Interviewer: The target is the acetophenone carboxylase beta subunit from Aromatoleum aromaticum: MYERIRFTEYLDLDLNDEHWYCHDCGTKLISARESYKKGCLVAERRPHEIHNPVIEGEYSFAPDENWVRILEFYCPGCTRQIETEYLPPGHPITVDIEVDIDSLKARLKKGVIVIKDGKLTKPEAEVLA

The starting binder is a nanobody: EVQVVESGGGLVQPGGSLRLSCAASGFSFGDSRSKMGWYRQAPGNQHERVAIIIGSGATNYPDSVKGRFTISRDNAKNTGYLQMNSLKSEDTAVYYCATGLLPRPGGDFDYWGQGTQVTVSS

The two are predicted to dock like this:
Amino acid sequence: MYERIRFTEYLDLDLNDEHWYCHDCGTKLISARESYKKGCLVAERRPHEIHNPVIEGEYSFAPDENWVRILEFYCPGCTRQIETEYLPPGHPITVDIEVDIDSLKARLKKGVIVIKDGKLTKPEAEVLA
Amino acid sequence: EVQVVESGGGLVQPGGSLRLSCAASGFSFGDSRSKMGWYRQAPGNQHERVAIIIGSGATNYPDSVKGRFTISRDNAKNTGYLQMNSLKSEDTAVYYCATGLLPRPGGDFDYWGQGTQVTVSS
């Protein structure tokens, strides 16, 4: 009944079953009432694995391993990288996308918001008949 | 040359167990960017993912096998495994090991084995 809603380049929401999906391969990730990151494969990287500039001598300008937490989130179906986070050390993984599913469905039913071309938009103003 | 060889398939009764092995050469599961997956294909169907593991140790399973199948690897032997417990007739398929490296941004598996037959029948 609902058209799928594209939230990011790599992430879709299906309101019919209330799940996050990988946009690239269509793999079901997790309930949309959860953070999509919990449906991903997680790799935590050290700065030298990603930002390893080659500098002669003993000093590197790559971030100190104690200054940044680097997290990569991959689709469990096709291994597409869905997101990367750079966080302070000890900082928990963020919930960057949180959707109140019940509220969203109510707003769609009332017509306050619509799905157009896979995106949540305001209804076009009723202009001429 | 990268080669991937599955073994451990066979005939088993419902409720039984099998352990599949995936031996790799020319490719290292010890690489932090490595990925390995097990896929299966029954006649007339497309490949279905049954397990994936990446270099960090993170794993994922579809609901059809979650709690029954366990993927693992032994980096010293450069071998991956699929422990299959509580087997059902619908688990009958050819099982394939797939390997590769996690790219940035996305990617596919680069190397596939020839497959090993698993038959669950009374």

How does it sit?

Designer: Numbering each chain sequentially, without an antibody scheme, its CDR2 covers target Leu41, Val42, Ala43 and Pro76. CDR1 reaches target Arg45 and Thr79, CDR3 meets target Tyr74 and Thr79, and the framework hydrogen-bonds to the backbone of target Pro76 and Gly77. All structures and effects on binding are computed, not measured.

Interviewer: Binder Thr59 grazes target Leu41, binder Leu102 rests against target Tyr74 and Thr79, and binder Arg104 has no stable partner. Evaluate Thr59 to Ile, Leu102 to Val and Arg104 to Val: better, worse or equivalent?

Designer: Worse, by prediction, so the start remains the working design. Binder Val102 loses target Thr79, perhaps through shorter reach, though no replacement is isolated.

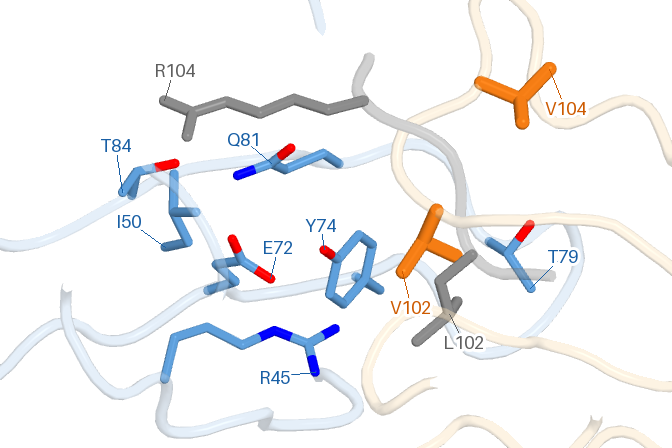
Leu102 to Val and Arg104 to Val, old side chains gray and new orange, with target residues including Tyr74 and Thr79 in blue. These views use one predicted model apiece and draw its polar contacts as dashes; the text counts only contacts that most of the models share.

Interviewer: Binder Pro105 brushes target Arg80. Is Pro105 to Lys favourable or unfavourable?

Designer: Favourable in the model, and this candidate becomes the working design. The lysine finds no lasting contact, but binder Arg33 gains a hydrogen bond to target Glu49's backbone. Removing proline may let the loop settle differently.

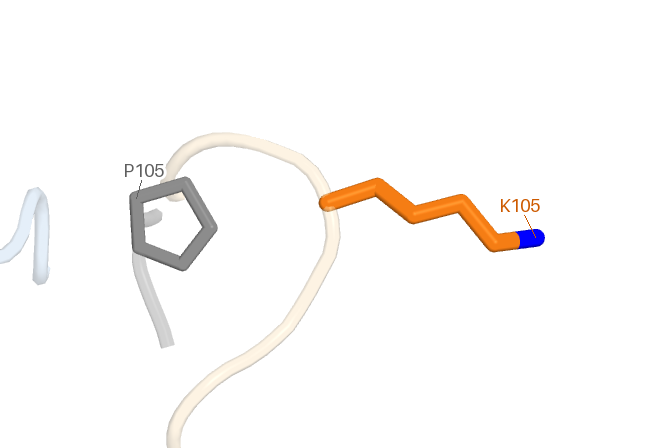
Pro105 to Lys, with the old binder laid onto the new pose.

Interviewer: I'm thinking about changing that unpartnered binder residue, Lys105 to Asp. Worth it?

Designer: Probably not; binding is predicted to fall, with some doubt, so lysine stays. Aspartate forms a salt bridge with target Arg80, while binder Arg33 loses target Arg45 and Glu49. A new charge pair need not improve the whole interface.

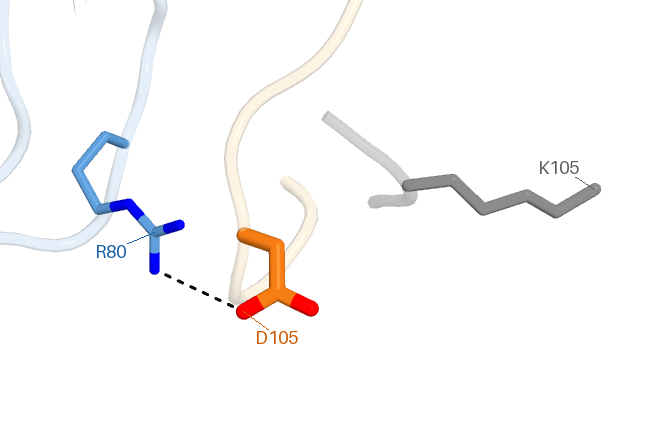
Lys105 to Asp beside target Arg80, with the old binder laid onto the new pose.

Interviewer: Binder Asn60 lies against target Pro76. Would Asn60 to Ile keep, gain or lose binding?

Designer: It is expected to lose a great deal, and the candidate cannot be placed reliably. This spot may not accommodate a branched, nonpolar side chain.

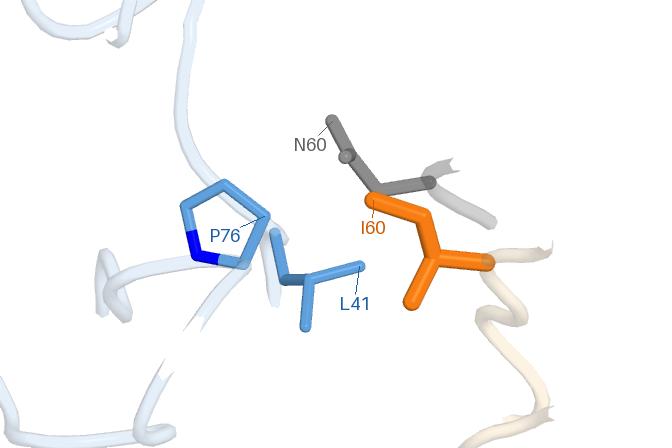
Asn60 to Ile near target Leu41 and Pro76.

Interviewer: Binder Ile52 contacts target Leu41. If Ile52 to Ser were the only difference, would binding remain the same?

Designer: Yes, about the same is predicted, and isoleucine stays. Serine hydrogen-bonds to target Pro76's backbone, possibly offsetting the lost packing.

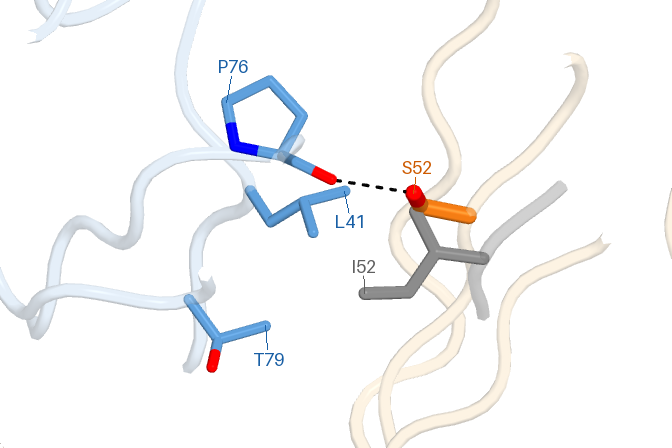
Ile52 to Ser with target Leu41, Pro76 and Thr79.

Interviewer: Binder Ser32's backbone bonds to target Arg45, binder Arg33 contacts target Arg45 and Glu49, and binder Gly107 now lacks a steady partner. What should Ser32 to Glu, Arg33 to Lys and Gly107 to Ser do?

Designer: They are expected to diminish binding greatly. The glutamate sits near target Glu49, suggesting repulsion, while the lysine and serine make only glancing contacts. The blame may be shared.

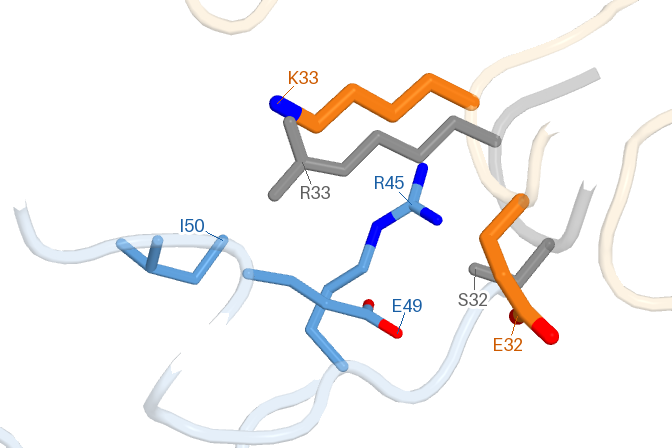
Ser32 to Glu and Arg33 to Lys near target Arg45, Glu49 and Ile50.

Interviewer: Binder Lys35, Ile52 and Asn60 touch target Thr79, Leu41 and Pro76, respectively. How do you rate Lys35 to Leu, Ile52 to Tyr and Asn60 to Ile?

Designer: A far worse binder, by prediction, with no dependable placement. Asn60 to Ile does that alone, so it could suffice here.

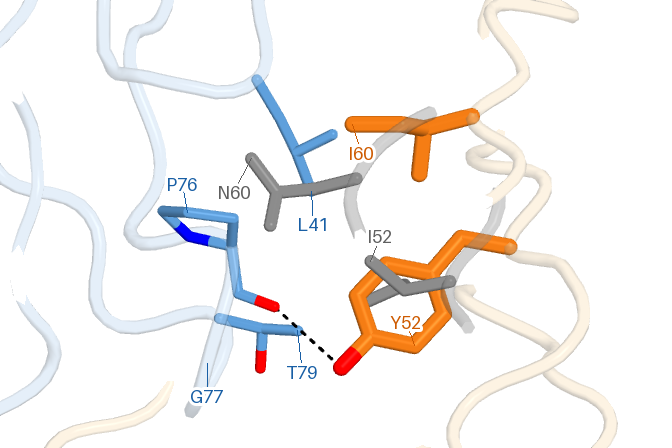
Ile52 to Tyr and Asn60 to Ile near target Leu41 and Pro76.

Interviewer: Binder Ala58 sits on target Leu41. Is Ala58 to Tyr favourable or unfavourable?

Designer: Unfavourable, as modelled. Tyrosine also reaches target Val42, but binder Arg33 loses its contacts. The bulky ring may shift the binder's seating.

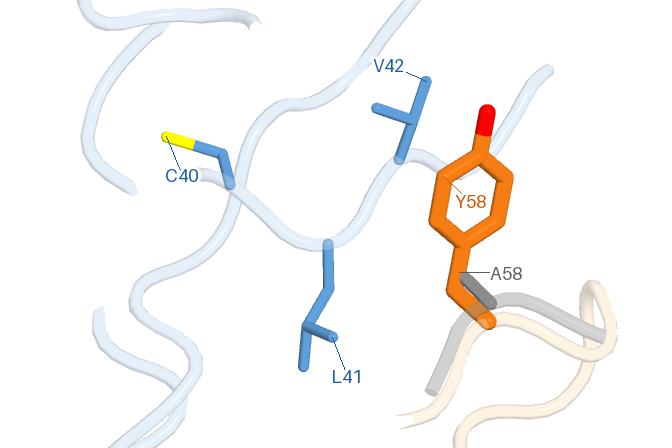
Ala58 to Tyr with target Cys40, Leu41 and Val42.

Interviewer: Binder Gly107 has no regular contact. Is Gly107 to Ser worthwhile alone?

Designer: Probably not; binding is predicted to fall. Its backbone bonds to target Thr79, yet binder Arg33 again disengages. The loop may need glycine's flexibility.

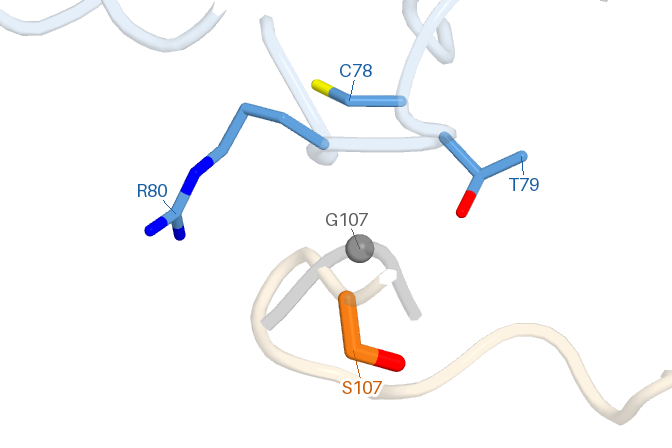
Gly107 to Ser with target Cys78, Thr79 and Arg80.

Interviewer: Binder Arg33 meets target Arg45 and Glu49, binder Thr59 skims target Leu41, and binder Pro103 skims target Tyr74 and Gln81. Would Arg33 to Lys, Thr59 to Tyr and Pro103 to Thr keep, gain or lose binding?

Designer: A large loss is expected. The pose changes: tyrosine pairs backbones with target Val42, threonine grazes target Gly77 and Cys78, and lysine is unengaged. No single cause can be identified.

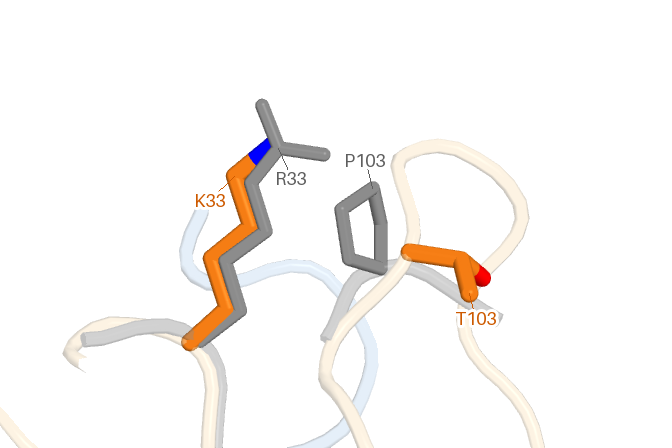
Arg33 to Lys and Pro103 to Thr, with the old binder laid onto the new pose.

Interviewer: Binder Gly106 touches nothing consistently. With only Gly106 to Leu, would binding stay the same?

Designer: Yes, roughly, in the model, so glycine stays. Leucine only brushes target Cys78, probably burying too little surface to matter.

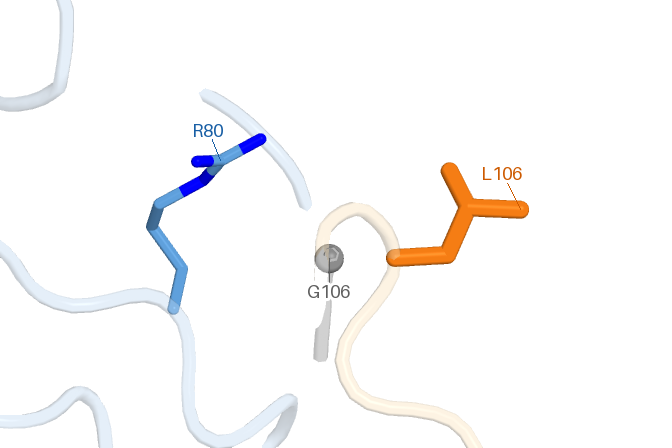
Gly106 to Leu near target Arg80.

Interviewer: Back to binder Ala58, against target Leu41. What is the expected effect of Ala58 to Ser?

Designer: It is expected to enhance binding, and joins the working design. Serine fits against target Leu41 and Val42 and hydrogen-bonds to the latter's backbone. Binder Asn60 and Gly107 gain bonds to the backbone of target Gly39 and Cys78. A small hydroxyl group seems to satisfy this strand without tyrosine's bulk.

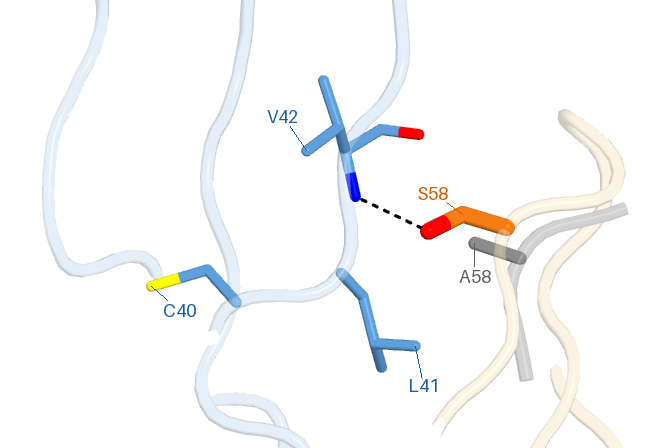
Ala58 to Ser with target Cys40, Leu41 and Val42.

Interviewer: Binder Met36 lacks steady contact, binder Pro103 grazes target Tyr74 and Thr79, and binder Arg104 grazes target Ile50, Arg80 and Gln81. Evaluate Met36 to Leu, Pro103 to Thr and Arg104 to Pro.

Designer: A better binder, by prediction, and all three carry forward. Binder Pro104's backbone bonds to target Arg80 and to target Gln81's backbone; threonine touches lightly and leucine remains unengaged. Proline may hold the loop in a suitable shape, though its contribution is not isolated.

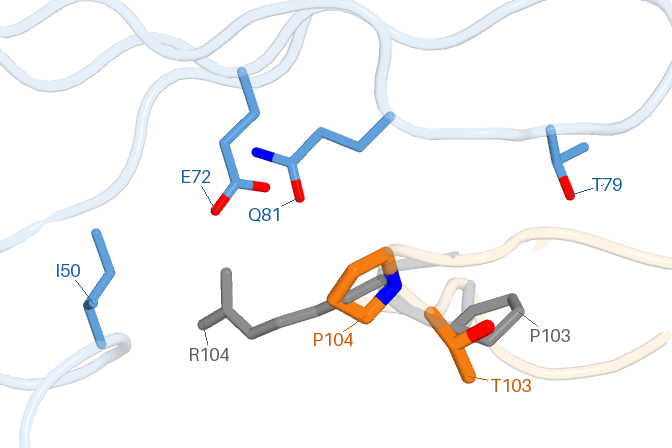
Pro103 to Thr and Arg104 to Pro near target Ile50, Thr79 and Gln81.

Interviewer: Binder Lys35 hydrogen-bonds to target Thr79, binder Leu102 covers target Tyr74 and Thr79, and binder Gly106 skims target Cys78 through Arg80. Are Lys35 to Leu, Leu102 to Gln and Gly106 to Gln favourable or unfavourable?

Designer: Strongly unfavourable, as computed. Target Thr79 loses the lysine's hydrogen bond and the packing from binder position 102, and binder Pro104 loses its bond to target Gln81. These losses plausibly add up.

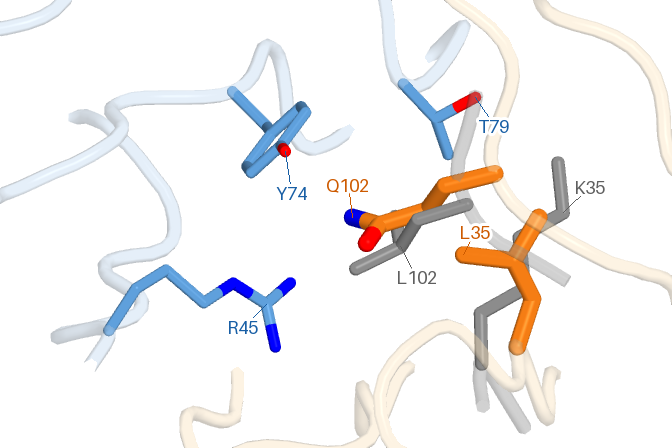
Lys35 to Leu and Leu102 to Gln with target Arg45, Tyr74 and Thr79.

Interviewer: Binder Arg33 bonds to target Glu49, binder Ile52 contacts target Leu41 and Pro76, and binder Lys105 brushes target Arg80. Are Arg33 to Asn, Ile52 to Leu and Lys105 to Glu worth it?

Designer: Probably not; weaker binding is predicted. Asparagine bonds to target Arg45 and the other two keep their contacts, but binder Leu102 loses target Thr79. That loss, or another acid at binder position 105, may contribute.

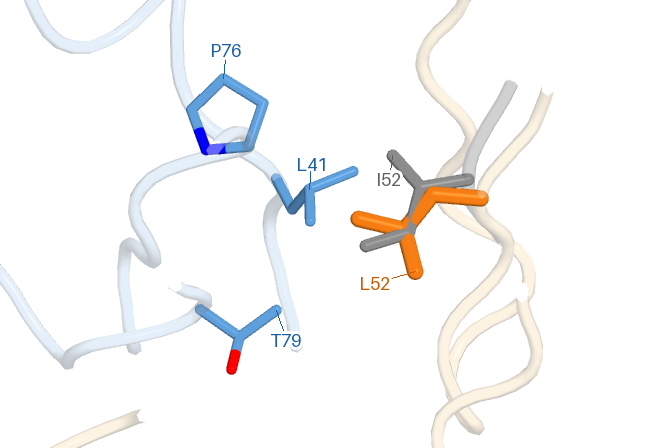
Ile52 to Leu with target Leu41, Pro76 and Thr79.

Interviewer: Binder Ser56 bonds to target Val42's backbone and touches target Ala43. Would Ser56 to Glu keep, gain or lose binding?

Designer: It is predicted to keep it, and serine stays. Glutamate gives up both contacts, but new ones elsewhere, including binder Ile54 against target Tyr74, may compensate.

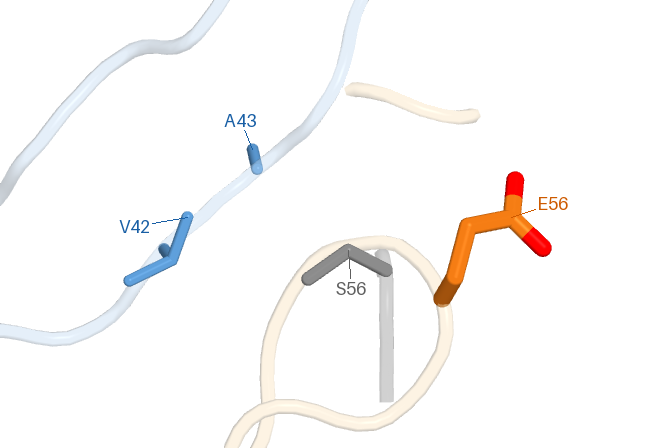
Ser56 to Glu with target Val42 and Ala43.

Interviewer: Binder Arg33 lies near target Arg45 and bonds to target Glu49's backbone. With only Arg33 to Glu, would binding remain the same?

Designer: Yes, approximately, by prediction, so arginine stays. Glutamate merely grazes both. Relief from repulsion may balance the lost bond, which cautions against blaming earlier losses on this arginine alone.

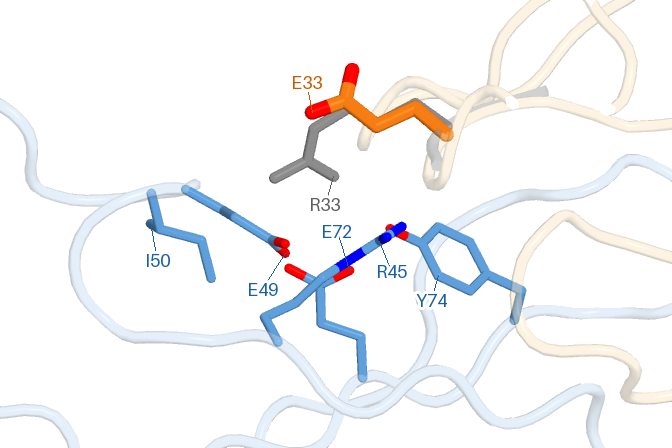
Arg33 to Glu near target Arg45 and Glu49.

Interviewer: Binder Pro104's backbone bonds to target Arg80 and Gln81. What effect should Pro104 to Lys have?

Designer: Essentially none is expected, and proline stays. The backbone pairing with target Gln81 survives, so it apparently does not require proline's ring.

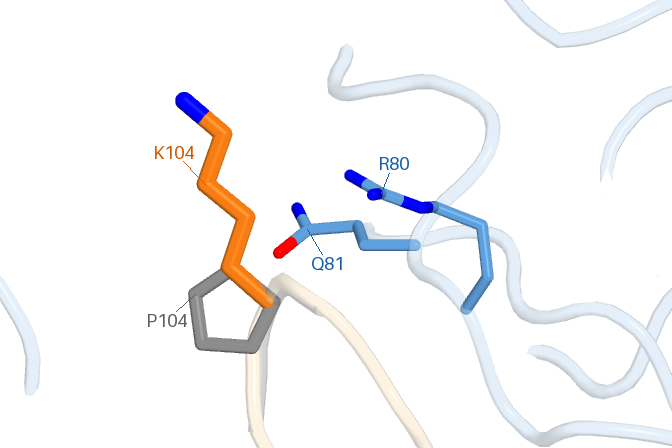
Pro104 to Lys with target Arg80 and Gln81.

Interviewer: Binder Lys35 leans on and hydrogen-bonds to target Thr79. Is Lys35 to Arg better, worse or equivalent?

Designer: Equivalent in the model, so lysine stays. Arginine preserves both interactions, probably because it is also a long hydrogen-bond donor.

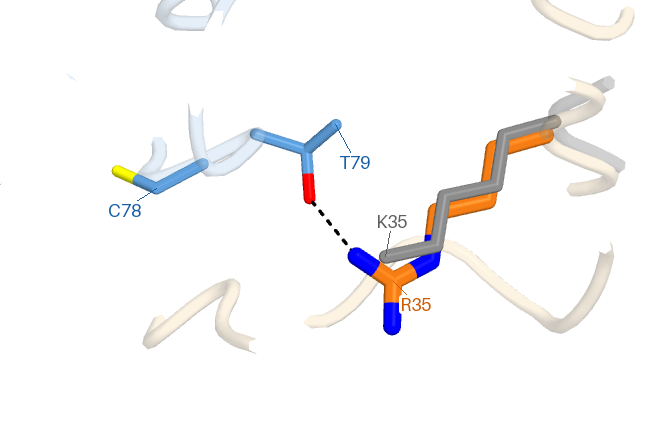
Lys35 to Arg with target Cys78 and Thr79.

Interviewer: Which candidate is best overall?

Designer: The one carrying Met36 to Leu, Ala58 to Ser, Pro103 to Thr, Arg104 to Pro and Pro105 to Lys: EVQVVESGGGLVQPGGSLRLSCAASGFSFGDSRSKLGWYRQAPGNQHERVAIIIGSGSTNYPDSVKGRFTISRDNAKNTGYLQMNSLKSEDTAVYYCATGLLTPKGGDFDYWGQGTQVTVSS

It is predicted to bind far better than the start, with a confidently modelled interface.

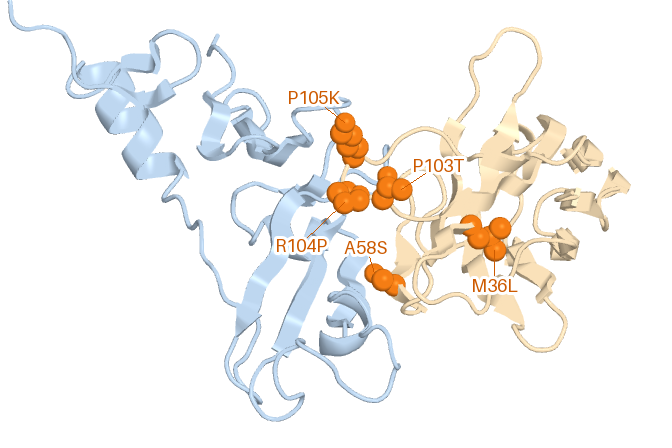
The final complex, target pale blue and binder pale orange, with side chains that differ from the start as orange spheres.

Interviewer: What does this target want from a binder?

Designer: The predictions favour compact packing around target Leu41 and Pro76, plus hydrogen bonds to the target's backbone. In the binder, that means a small hydroxyl at 58 and asparagine over isoleucine at 60, beside the packing of Ile52 and Ile54. Around target Thr79 and Tyr74, they appear to favour a long donor at binder position 35 and leucine at 102, although the losses there come from combined replacements.

In CDR3, they favour lysine at 105 and glycine at 107, with backbone pairing from 104 and 107 to target Gln81 and Cys78. Binder positions 33, 52, 56, 104 and 106 tolerate the single replacements tried. The predictions argue against bulk at 58, isoleucine at 60, serine at 107 and probably an acid at 105, even where a replacement adds a contact.